Designing an antibody Fv against a putative Thiomonas bacteriophage-related protein

The binder covers a helix and short tail at the end of the target sequence, together with a neighbouring loop rich in leucine and proline. This surface, on a putative bacteriophage-related protein from an unclassified Thiomonas, mixes hydrophobic side chains with glutamates and exposed backbone.

Target: MQHQTAHTDPRALLRKSQIIGGAGQQPLLPIKNTTFYALIQAGKFPAPKKIGRSSFWPAAEVFAAIEKLTAEG

Starting Fv: VH: QVQLQQPGAELVRPGASVKLSCKASGYTLLPVNFNWFKQRPDQGLEWIGRIFLLTGRTHYNQKFKDKAILTVDRSSSTAYMQLSSLTSEDSAVYYCTRSGWDVDRKRLSDYWGQGTSVTVSS VL: DVVMTQTPLSLPVSLGDQASISCRSSQTLVNSDGDNSLHWYLQKPGQSPKLLIYKASNRASGVPDRFSGSGSGTDFTLKISRVEAEDLGVYFCSQNLNNSVTFGGGTKLEIK

Modelled complex:
């Protein structure tokens, strides 16, 4: 089985593994866990929404943050 | 290593359109930005616009809003720019660039294609 | 639009000299994160531009330490401490603040 294509639906909720990788998923931004949370703390990446014990990120916010990070601005 | 493939030259007639391609070789990472630049002889670089491969979202220099249309093909990691209503002022070298996470180098990287020379002549 | 003004337009040097290139912007390039969205490129004859310095002062990978960038806000400088033959070409500053990109007019570094 091929590995999963990165999620492109802006209305979805993403888990951390869909963003930075894990469980055979192709990451959107393949950075280390500590770097990921440092970006959140610095306000350069959106904070998660908690649903129970799980953290999720609205995909549209993730895409916009990554677009900005990769646009060198 | 990331490479951006652009055709070397295009010869087109005034009034026609041309569609330029910029293919990122060897990877499937979607969240990268493609920028397009125009360089005429004896002139600096002009930014035409940017497109985010993952979403297709575009940002244009207002000067080029009625001249250029940026698109992408996610399955082939290829960016396209269509230039319309060509005149001699459109004769230039057109560069594409790609910025985003570089899986091989494990950092953000910015890559330039070699450019496509467009010549508009009758 | 942000206007980028480079000086000088032409910079003749002898090999081994220091070179200094100025870039001024019509408005501050400090973004919301506190970074200067100002970058320097070198374009050698027949080649595409290559990134030298990003965010005013950071050398790109593989760029020798004789290249340094400084400045903040609206005034920026690129310095080359000892010019070598491989450094000849046209230098551009650029800004990418607020979803736009503009370039300075370029500085041609050439042998006297």
């Amino acid at each position: 089985m091929q590995h999963q294509t990165a999620h492109t639906d802006p209305r979805a909720l993403l888990r951390k593994s869909q963003i930075i990788g894990g469980a055979g998923q192709q990451p959107l931004l393949p950075i280390k866990n500590t770097t990921f949370y440092a970006l959140i703390q610095a306000g350069k990446f959106p904070a998660p929404k908690k649903i129970g014990r799980s953290s999720f990120w609205p995909a549209a916010e993730v895409f916009a943050a990554i677009e900005k990070l990769t646009a060198e601005g | 290593q990331v490479q951006l493939q652009q055709p070397g030259a295009e010869l087109v007639r005034p009034g026609a359109s041309v569609k330029l391609s910029c293919k990122a070789s060897g990877y499937t990472l979607l969240p990268v930005n493609f920028n397009w630049f125009k360089q005429r002889p004896d002139q600096g670089l002009e930014w035409i616009g940017r497109i985010f491969l993952l979403t297709g979202r575009t940002h244009y220099n207002q000067k080029f809003k009625d001249k250029a249309i940026l698109t992408v093909d996610r399955s082939s990691s290829t960016a396209y720019m269509q230039l319309s209503s060509l005149t001699s002022e459109d004769s230039a070298v057109y560069y594409c660039t790609r910025s985003g996470w570089d899986v091989d180098r494990k950092r953000l990287s910015d890559y330039w294609g070699q450019g496509t020379s467009v010549t508009v002549s009758s | 639009d942000v206007v980028m003004t480079q000086t000088p337009l032409s910079l003749p040097v002898s090999l081994g000299d220091q070179a200094s290139i100025s870039c001024r912007s019509s408005q501050t390039l400090v973004n919301s994160d506190g970074d200067n969205s100002l970058h320097w490129y070198l374009q050698k004859p027949g080649q595409s531009p290559k990134l030298l310095i990003y965010k005013a002062s950071n050398r790109a990978s593989g760029v020798p330490d004789r290249f340094s960038g400084s400045g903040s806000g609206t005034d920026f400088t690129l310095k080359i401490s000892r010019v070598e033959a491989e450094d000849l070409g046209v230098y551009f500053c650029s800004q990418n603040l607020n979803n736009s990109v503009t370039f300075g007019g370029g500085t041609k570094l050439e042998i006297k």

Numbering is sequential along each chain; binder residues are marked VH or VL, and unmarked residues belong to the target. All structures and changes in binding come from computation, not experiment. Each round edits the incumbent, the best design so far.

1. VH F52V/D110K is predicted to diminish binding sharply. VH Phe52, in CDR-H2, rests against Ile66 and Glu67 on the helix, while VH Asp110 in CDR-H3 has no lasting contact. The variant cannot be placed reliably, so loss of the ring is only a plausible cause.

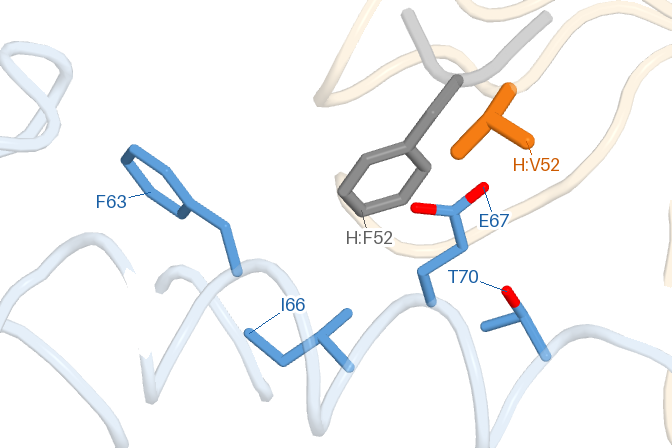
VH F52V is shown near Phe63, Ile66, Glu67 and Thr70, with the old side chain gray, the new one orange and target residues blue. Only one of the repeated predictions is pictured each time, with dashes for its possible hydrogen bonds; the description keeps to bonds found in a majority of the models.

2. VH R50W/F52D underperforms badly in silico. VH Arg50, also in CDR-H2, originally lies against Ala71. No dependable complex emerges, but aspartate would remove hydrophobic surface and bring negative charge near Glu67, and tryptophan might crowd the helix.

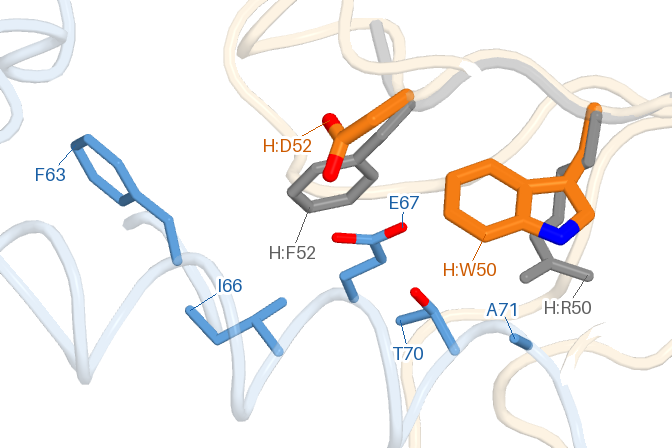
VH R50W/F52D is overlaid on the earlier design's pose, beside Ile66, Glu67 and Ala71.

3. With VH N33S/F52A, predicted binding is greatly reduced. VH Asn33 in CDR-H1 hydrogen-bonds to Thr70 and the Glu67 backbone. Both replacements are shorter and may fail to reach the helix, though the variant's placement is too uncertain to tell.

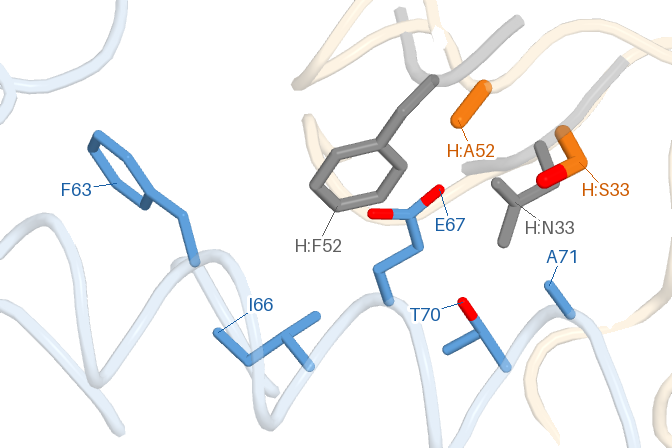
VH N33S/F52A appears with Ile66, Glu67, Thr70 and Ala71.

4. VH N33H/V103A is predicted to boost binding and becomes the incumbent. VH His33 keeps both of the asparagine's hydrogen bonds, adds one to the Ala71 backbone, and fits against Glu67, Thr70 and Ala71. A polar ring that can both bond and pack is the likelier contributor, since VH position 103 in CDR-H3 only grazes the target before and after.

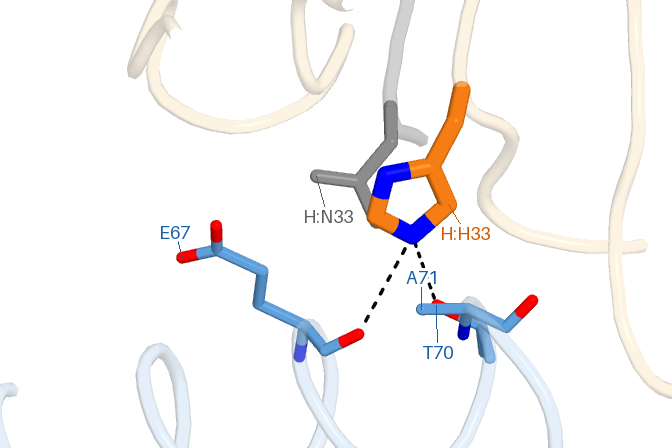
VH N33H is drawn beside Glu67, Thr70 and Ala71.

5. The modelled interaction gets stronger with VH W101F/VL S37A, and both edits carry forward. In the incumbent, VH Trp101 of CDR-H3 spans Leu69, Thr70, Glu72 and Gly73. Phenylalanine covers just Thr70 and Gly73, preserving the backbone-to-backbone hydrogen bond with Thr70. In CDR-L1, VL Ala37 gives up a faint contact with Glu72, and VL Asp33 gains a salt bridge to Lys68. The smaller side chains may let the loops settle better.

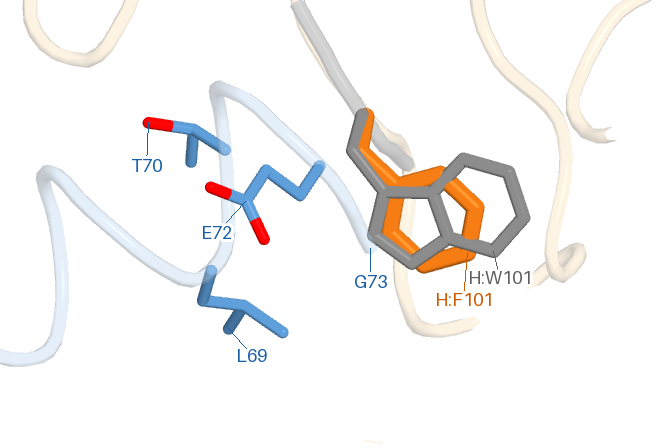
VH W101F is shown with Leu69, Thr70, Glu72 and Gly73.

6. VH F52V/VL S32Y is expected to hurt severely. VL Ser32 only brushes Lys68, whereas VH Phe52 still presses on Ile66 and Glu67. The variant has no trustworthy pose, but a second heavy loss involving this valine suggests that it cannot stand in for the ring.

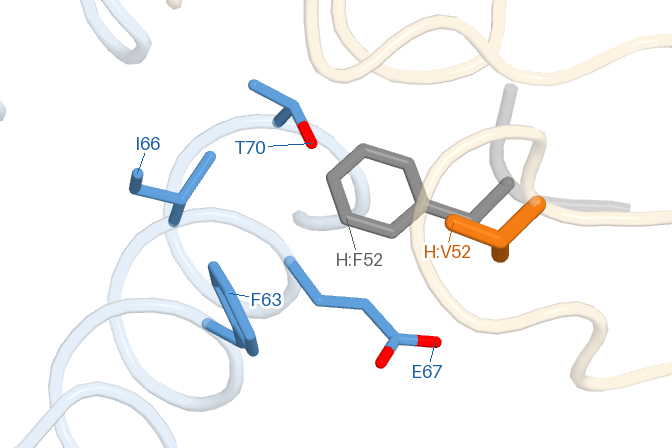
VH F52V is seen against Phe63, Ile66, Glu67 and Thr70.

7. VH P31I/H33F makes the modelled interaction much weaker. In CDR-H1, VH Ile31 keeps the proline's contact with Leu29 and adds Ile66. VH Phe33 covers the same residues as histidine but cannot form its hydrogen bonds. The pose shifts, separating VH Leu54 from Ile66 and VH Phe101 from Thr70. Hydrophobic contact alone seems insufficient here.

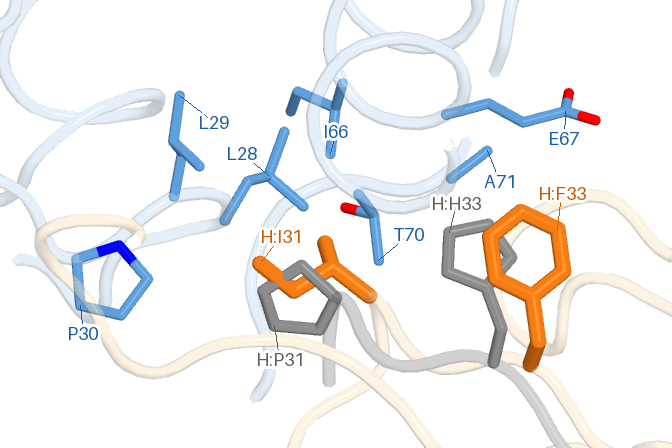
VH P31I/H33F is drawn with Leu29, Ile66, Glu67, Thr70 and Ala71.

8. For VH P31N/F101S, predicted binding is steeply reduced. Polar side chains replace the proline lying on Leu29 and the phenyl ring lying on Thr70 and Gly73. Lost packing or a looser loop could be responsible, but there is no reliable structure to check.

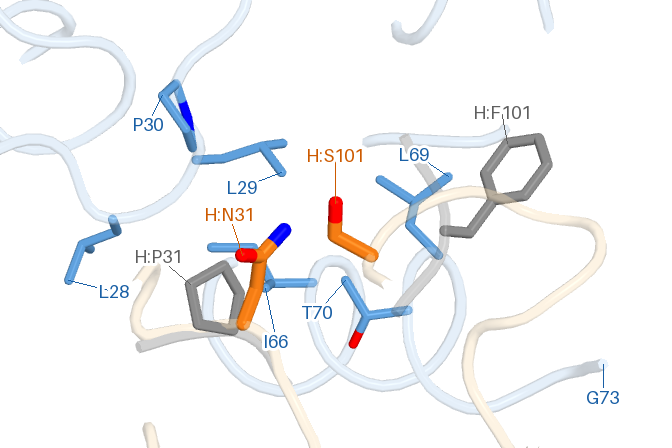
VH P31N/F101S appears near Leu29, Thr70 and Gly73.

9. VH G100Y/A103V outperforms the incumbent in silico and replaces it. VH Tyr100 leans on Thr70, which glycine hardly reaches, and the restored VH Val103 now nestles against Leu39 and Leu69. The VH Pro31 backbone gains a hydrogen bond to Thr70, while the salt bridge from VL Asp33 to Lys68 disappears. Fuller packing by CDR-H3 probably helps outweigh that loss.

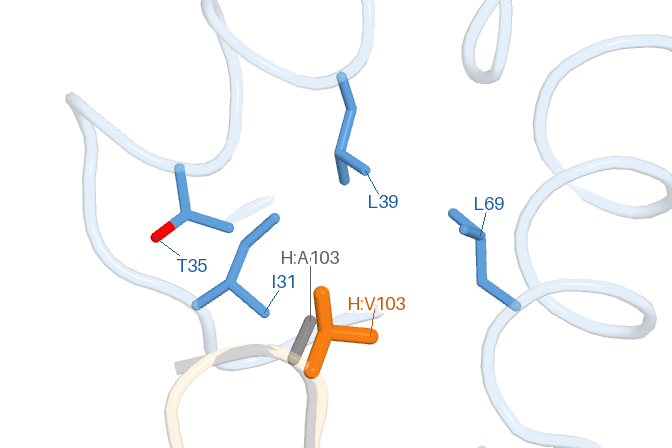
VH A103V is shown among Ile31, Thr35, Leu39 and Leu69.

10. VH L30N/T55L is predicted to diminish binding. VH position 30 only skims the target loop with either side chain, and VH Leu55 in CDR-H2 meets Phe63 as the threonine does. These contacts do not explain the decline.

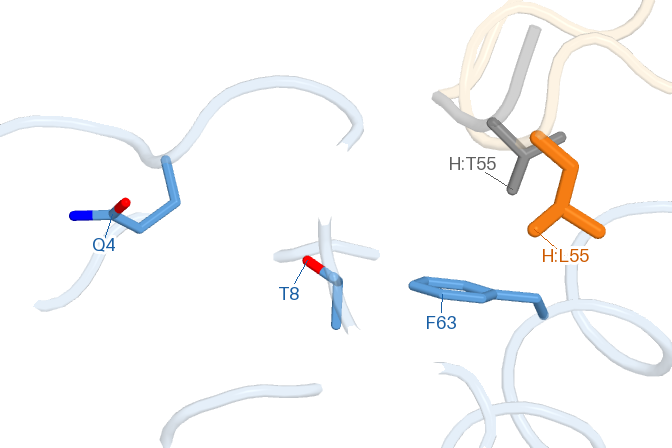
VH T55L is drawn beside Gln4, Thr8 and Phe63.

11. VH P31A/R57Y leaves predicted binding essentially unchanged, and the incumbent stays. Alanine loosens the proline's contacts with Leu28, Ile66 and Thr70, and tyrosine gives up the salt bridge from VH Arg57 in CDR-H2 to Glu67. Neither seems essential, perhaps because water and salt often weaken surface charge pairs and alanine retains some light contact.

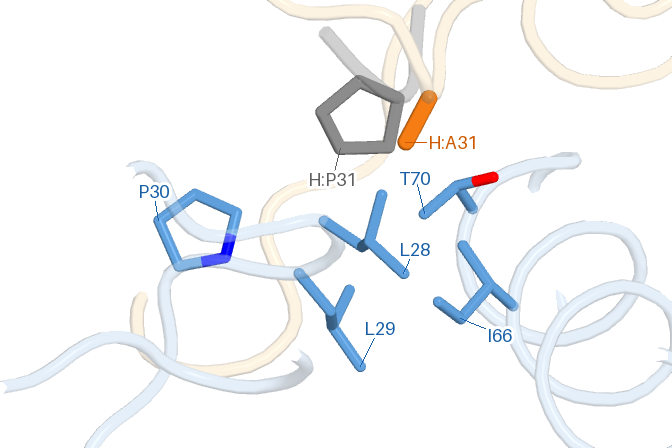
VH P31A appears with Leu28, Ile66 and Thr70.

12. With VH S99A/F101N, the modelled interaction gets far weaker. VH Ser99 has only a marginal contact with Glu72 to lose. VH Asn101 keeps the Thr70 contacts and adds a hydrogen bond to the Leu69 backbone, while VL Asn96 gains contact with Glu72. The contacts offer no clear explanation, though burying an amide in place of a phenyl ring may cost more than the new bond repays.

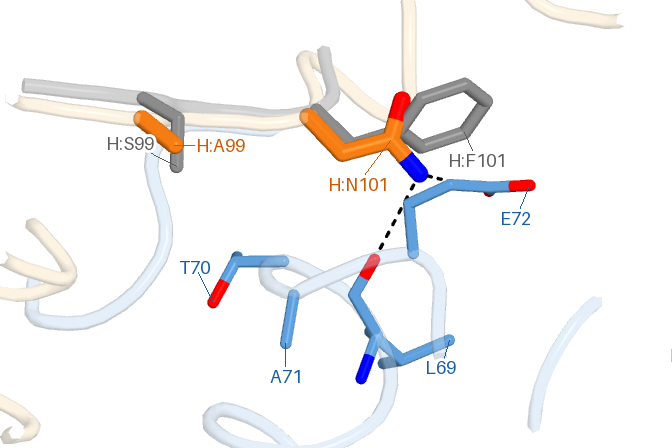
VH S99A/F101N is shown near Leu69, Thr70, Ala71 and Glu72.

13. VH T55S/R57S performs about as well as the incumbent in silico and is not kept. VH Ser55 still meets Phe63, and VH Ser57 replaces the Glu67 salt bridge with a hydrogen bond, while VH Pro31 slips off Ile66. Again, the positive charge looks dispensable.

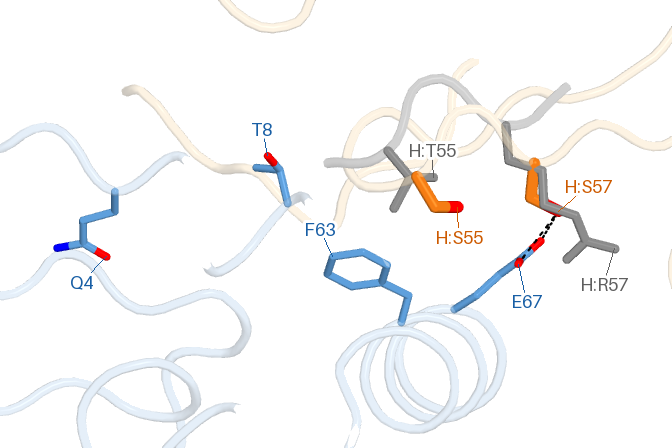
VH T55S/R57S is drawn with Gln4, Thr8, Phe63 and Glu67.

14. VH H33L/V103I is expected to hurt binding greatly. VH Leu33 touches Thr70 and Ala71 but offers no side-chain hydrogen bonds, and VH Ile103 trades Leu39 for Ile31 and Thr35. VH Phe101 loses its backbone bond to Thr70, VH Leu108 leaves Glu72, and the negative VL Asp33 comes close to that glutamate. Either edit could cause this disruption, although the missing histidine bonds echo round 7.

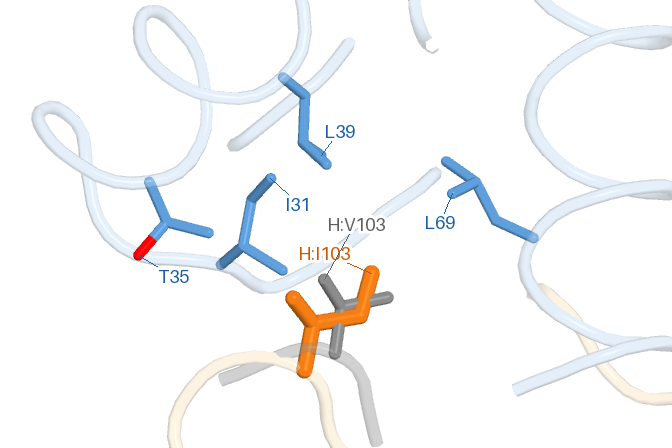
VH V103I is seen among Ile31, Thr35, Leu39 and Leu69.

15. VH L29F/F52Q underperforms by a wide margin in silico. VH Phe29 in CDR-H1 keeps the leucine's contact with Pro30, but VH Gln52 scarcely reaches Ile66 and Glu67, and VH His33 loses its bond to the Glu67 backbone. The VH Phe52 ring may both cover the helix and steady the histidine.

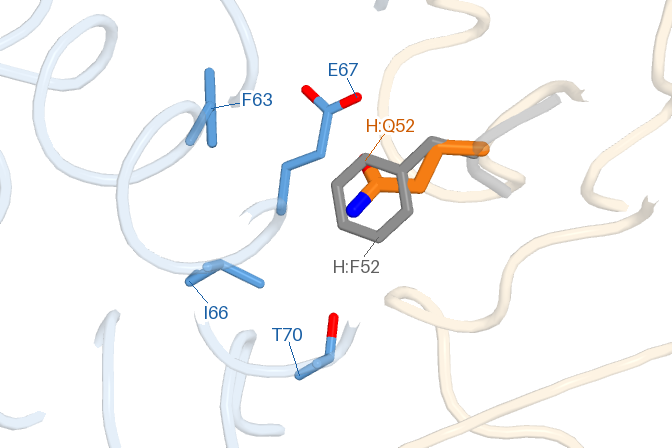
VH F52Q is shown beside Phe63, Ile66, Glu67 and Thr70.

16. Predicted binding is reduced by VH L30A/F101Q. VH position 30 remains peripheral. VH Gln101 stays against Thr70 but loses the backbone bond, and the bond from VH His33 to the Glu67 backbone also goes. Since glutamine has the same backbone as phenylalanine, the ring may help by positioning the loop.

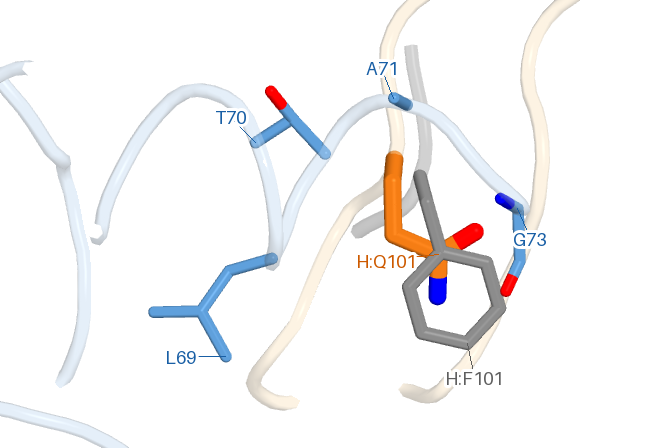
VH F101Q appears with Leu69, Thr70, Ala71 and Gly73.

17. VH N35P/VL H39T is expected to make little difference, so the incumbent stands. Both original residues, in CDR-H1 and CDR-L1, lie at the fringe of Glu72. Threonine keeps that faint contact, proline drops it, and VH Pro31 parts from Ile66, all apparently at little cost.

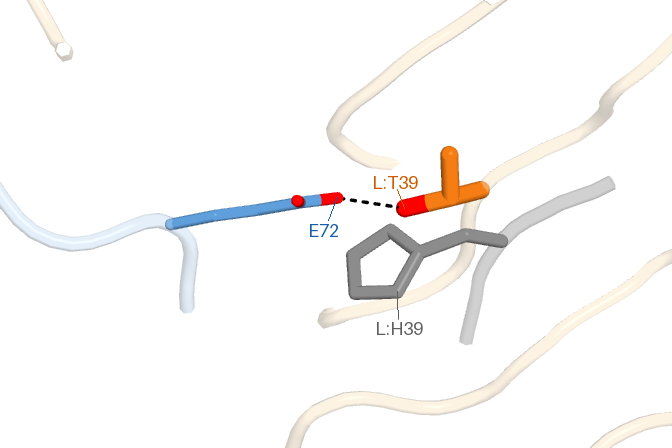
VL H39T is drawn next to Glu72.

18. VH H33N/T55S is predicted to diminish binding strongly. VH Asn33 loses the histidine's hydrogen bonds and only grazes Thr70 and Ala71, while VH Ser55 stays on Phe63. VH Leu108 leaves Glu72, and VL Lys55 meets Gly73. Because the same serine is tolerated in round 13, the return to asparagine is the likelier cause.

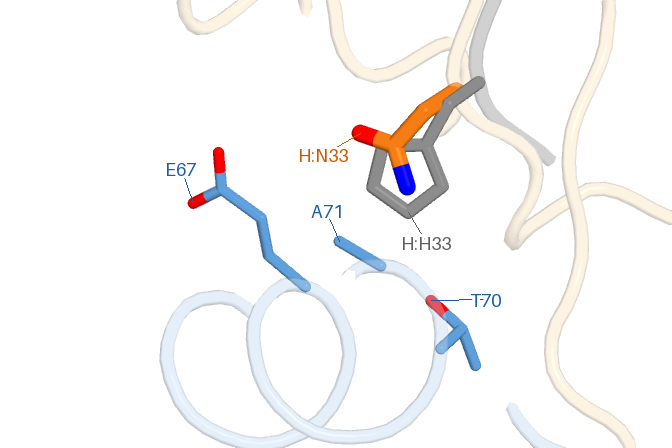
VH H33N is shown with Glu67, Thr70 and Ala71.

The best design is the incumbent from round 9, carrying VH N33H/G100Y/W101F and VL S37A. Its predicted binding is much improved over the start, and its interface is modelled with confidence.

Final Fv: VH: QVQLQQPGAELVRPGASVKLSCKASGYTLLPVHFNWFKQRPDQGLEWIGRIFLLTGRTHYNQKFKDKAILTVDRSSSTAYMQLSSLTSEDSAVYYCTRSYFDVDRKRLSDYWGQGTSVTVSS VL: DVVMTQTPLSLPVSLGDQASISCRSSQTLVNSDGDNALHWYLQKPGQSPKLLIYKASNRASGVPDRFSGSGSGTDFTLKISRVEAEDLGVYFCSQNLNNSVTFGGGTKLEIK

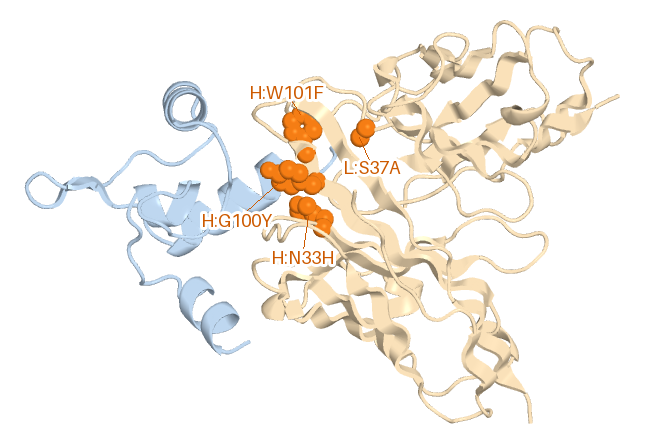
The whole final complex shows the target in pale blue, the binder in pale orange and side chains that differ from the start as orange spheres.

The predictions favor a VH-led grip on the stretch from Ile66 to Ala71, centred on Thr70, although paired edits make each position's share an inference. They favor histidine at VH 33 for combined packing and hydrogen bonding, phenylalanine at VH 52 over Ile66 and Glu67, and aromatic VH Tyr100 and VH Phe101 on Thr70, with the latter's backbone bond intact. Around this core, VH Val103 meets Leu39 and Leu69, VH Leu54 covers Leu28, Phe63 and Ile66, and VH Asp104 hydrogen-bonds to Thr35 and the Lys32 backbone.

The models tolerate alanine at VH 31, serine at VH 55 and loss of the charge at VH 57. They disfavor small or polar replacements at VH 52, polar ones at VH 101, and side chains at VH 33 that supply only hydrophobic bulk or only a small polar group.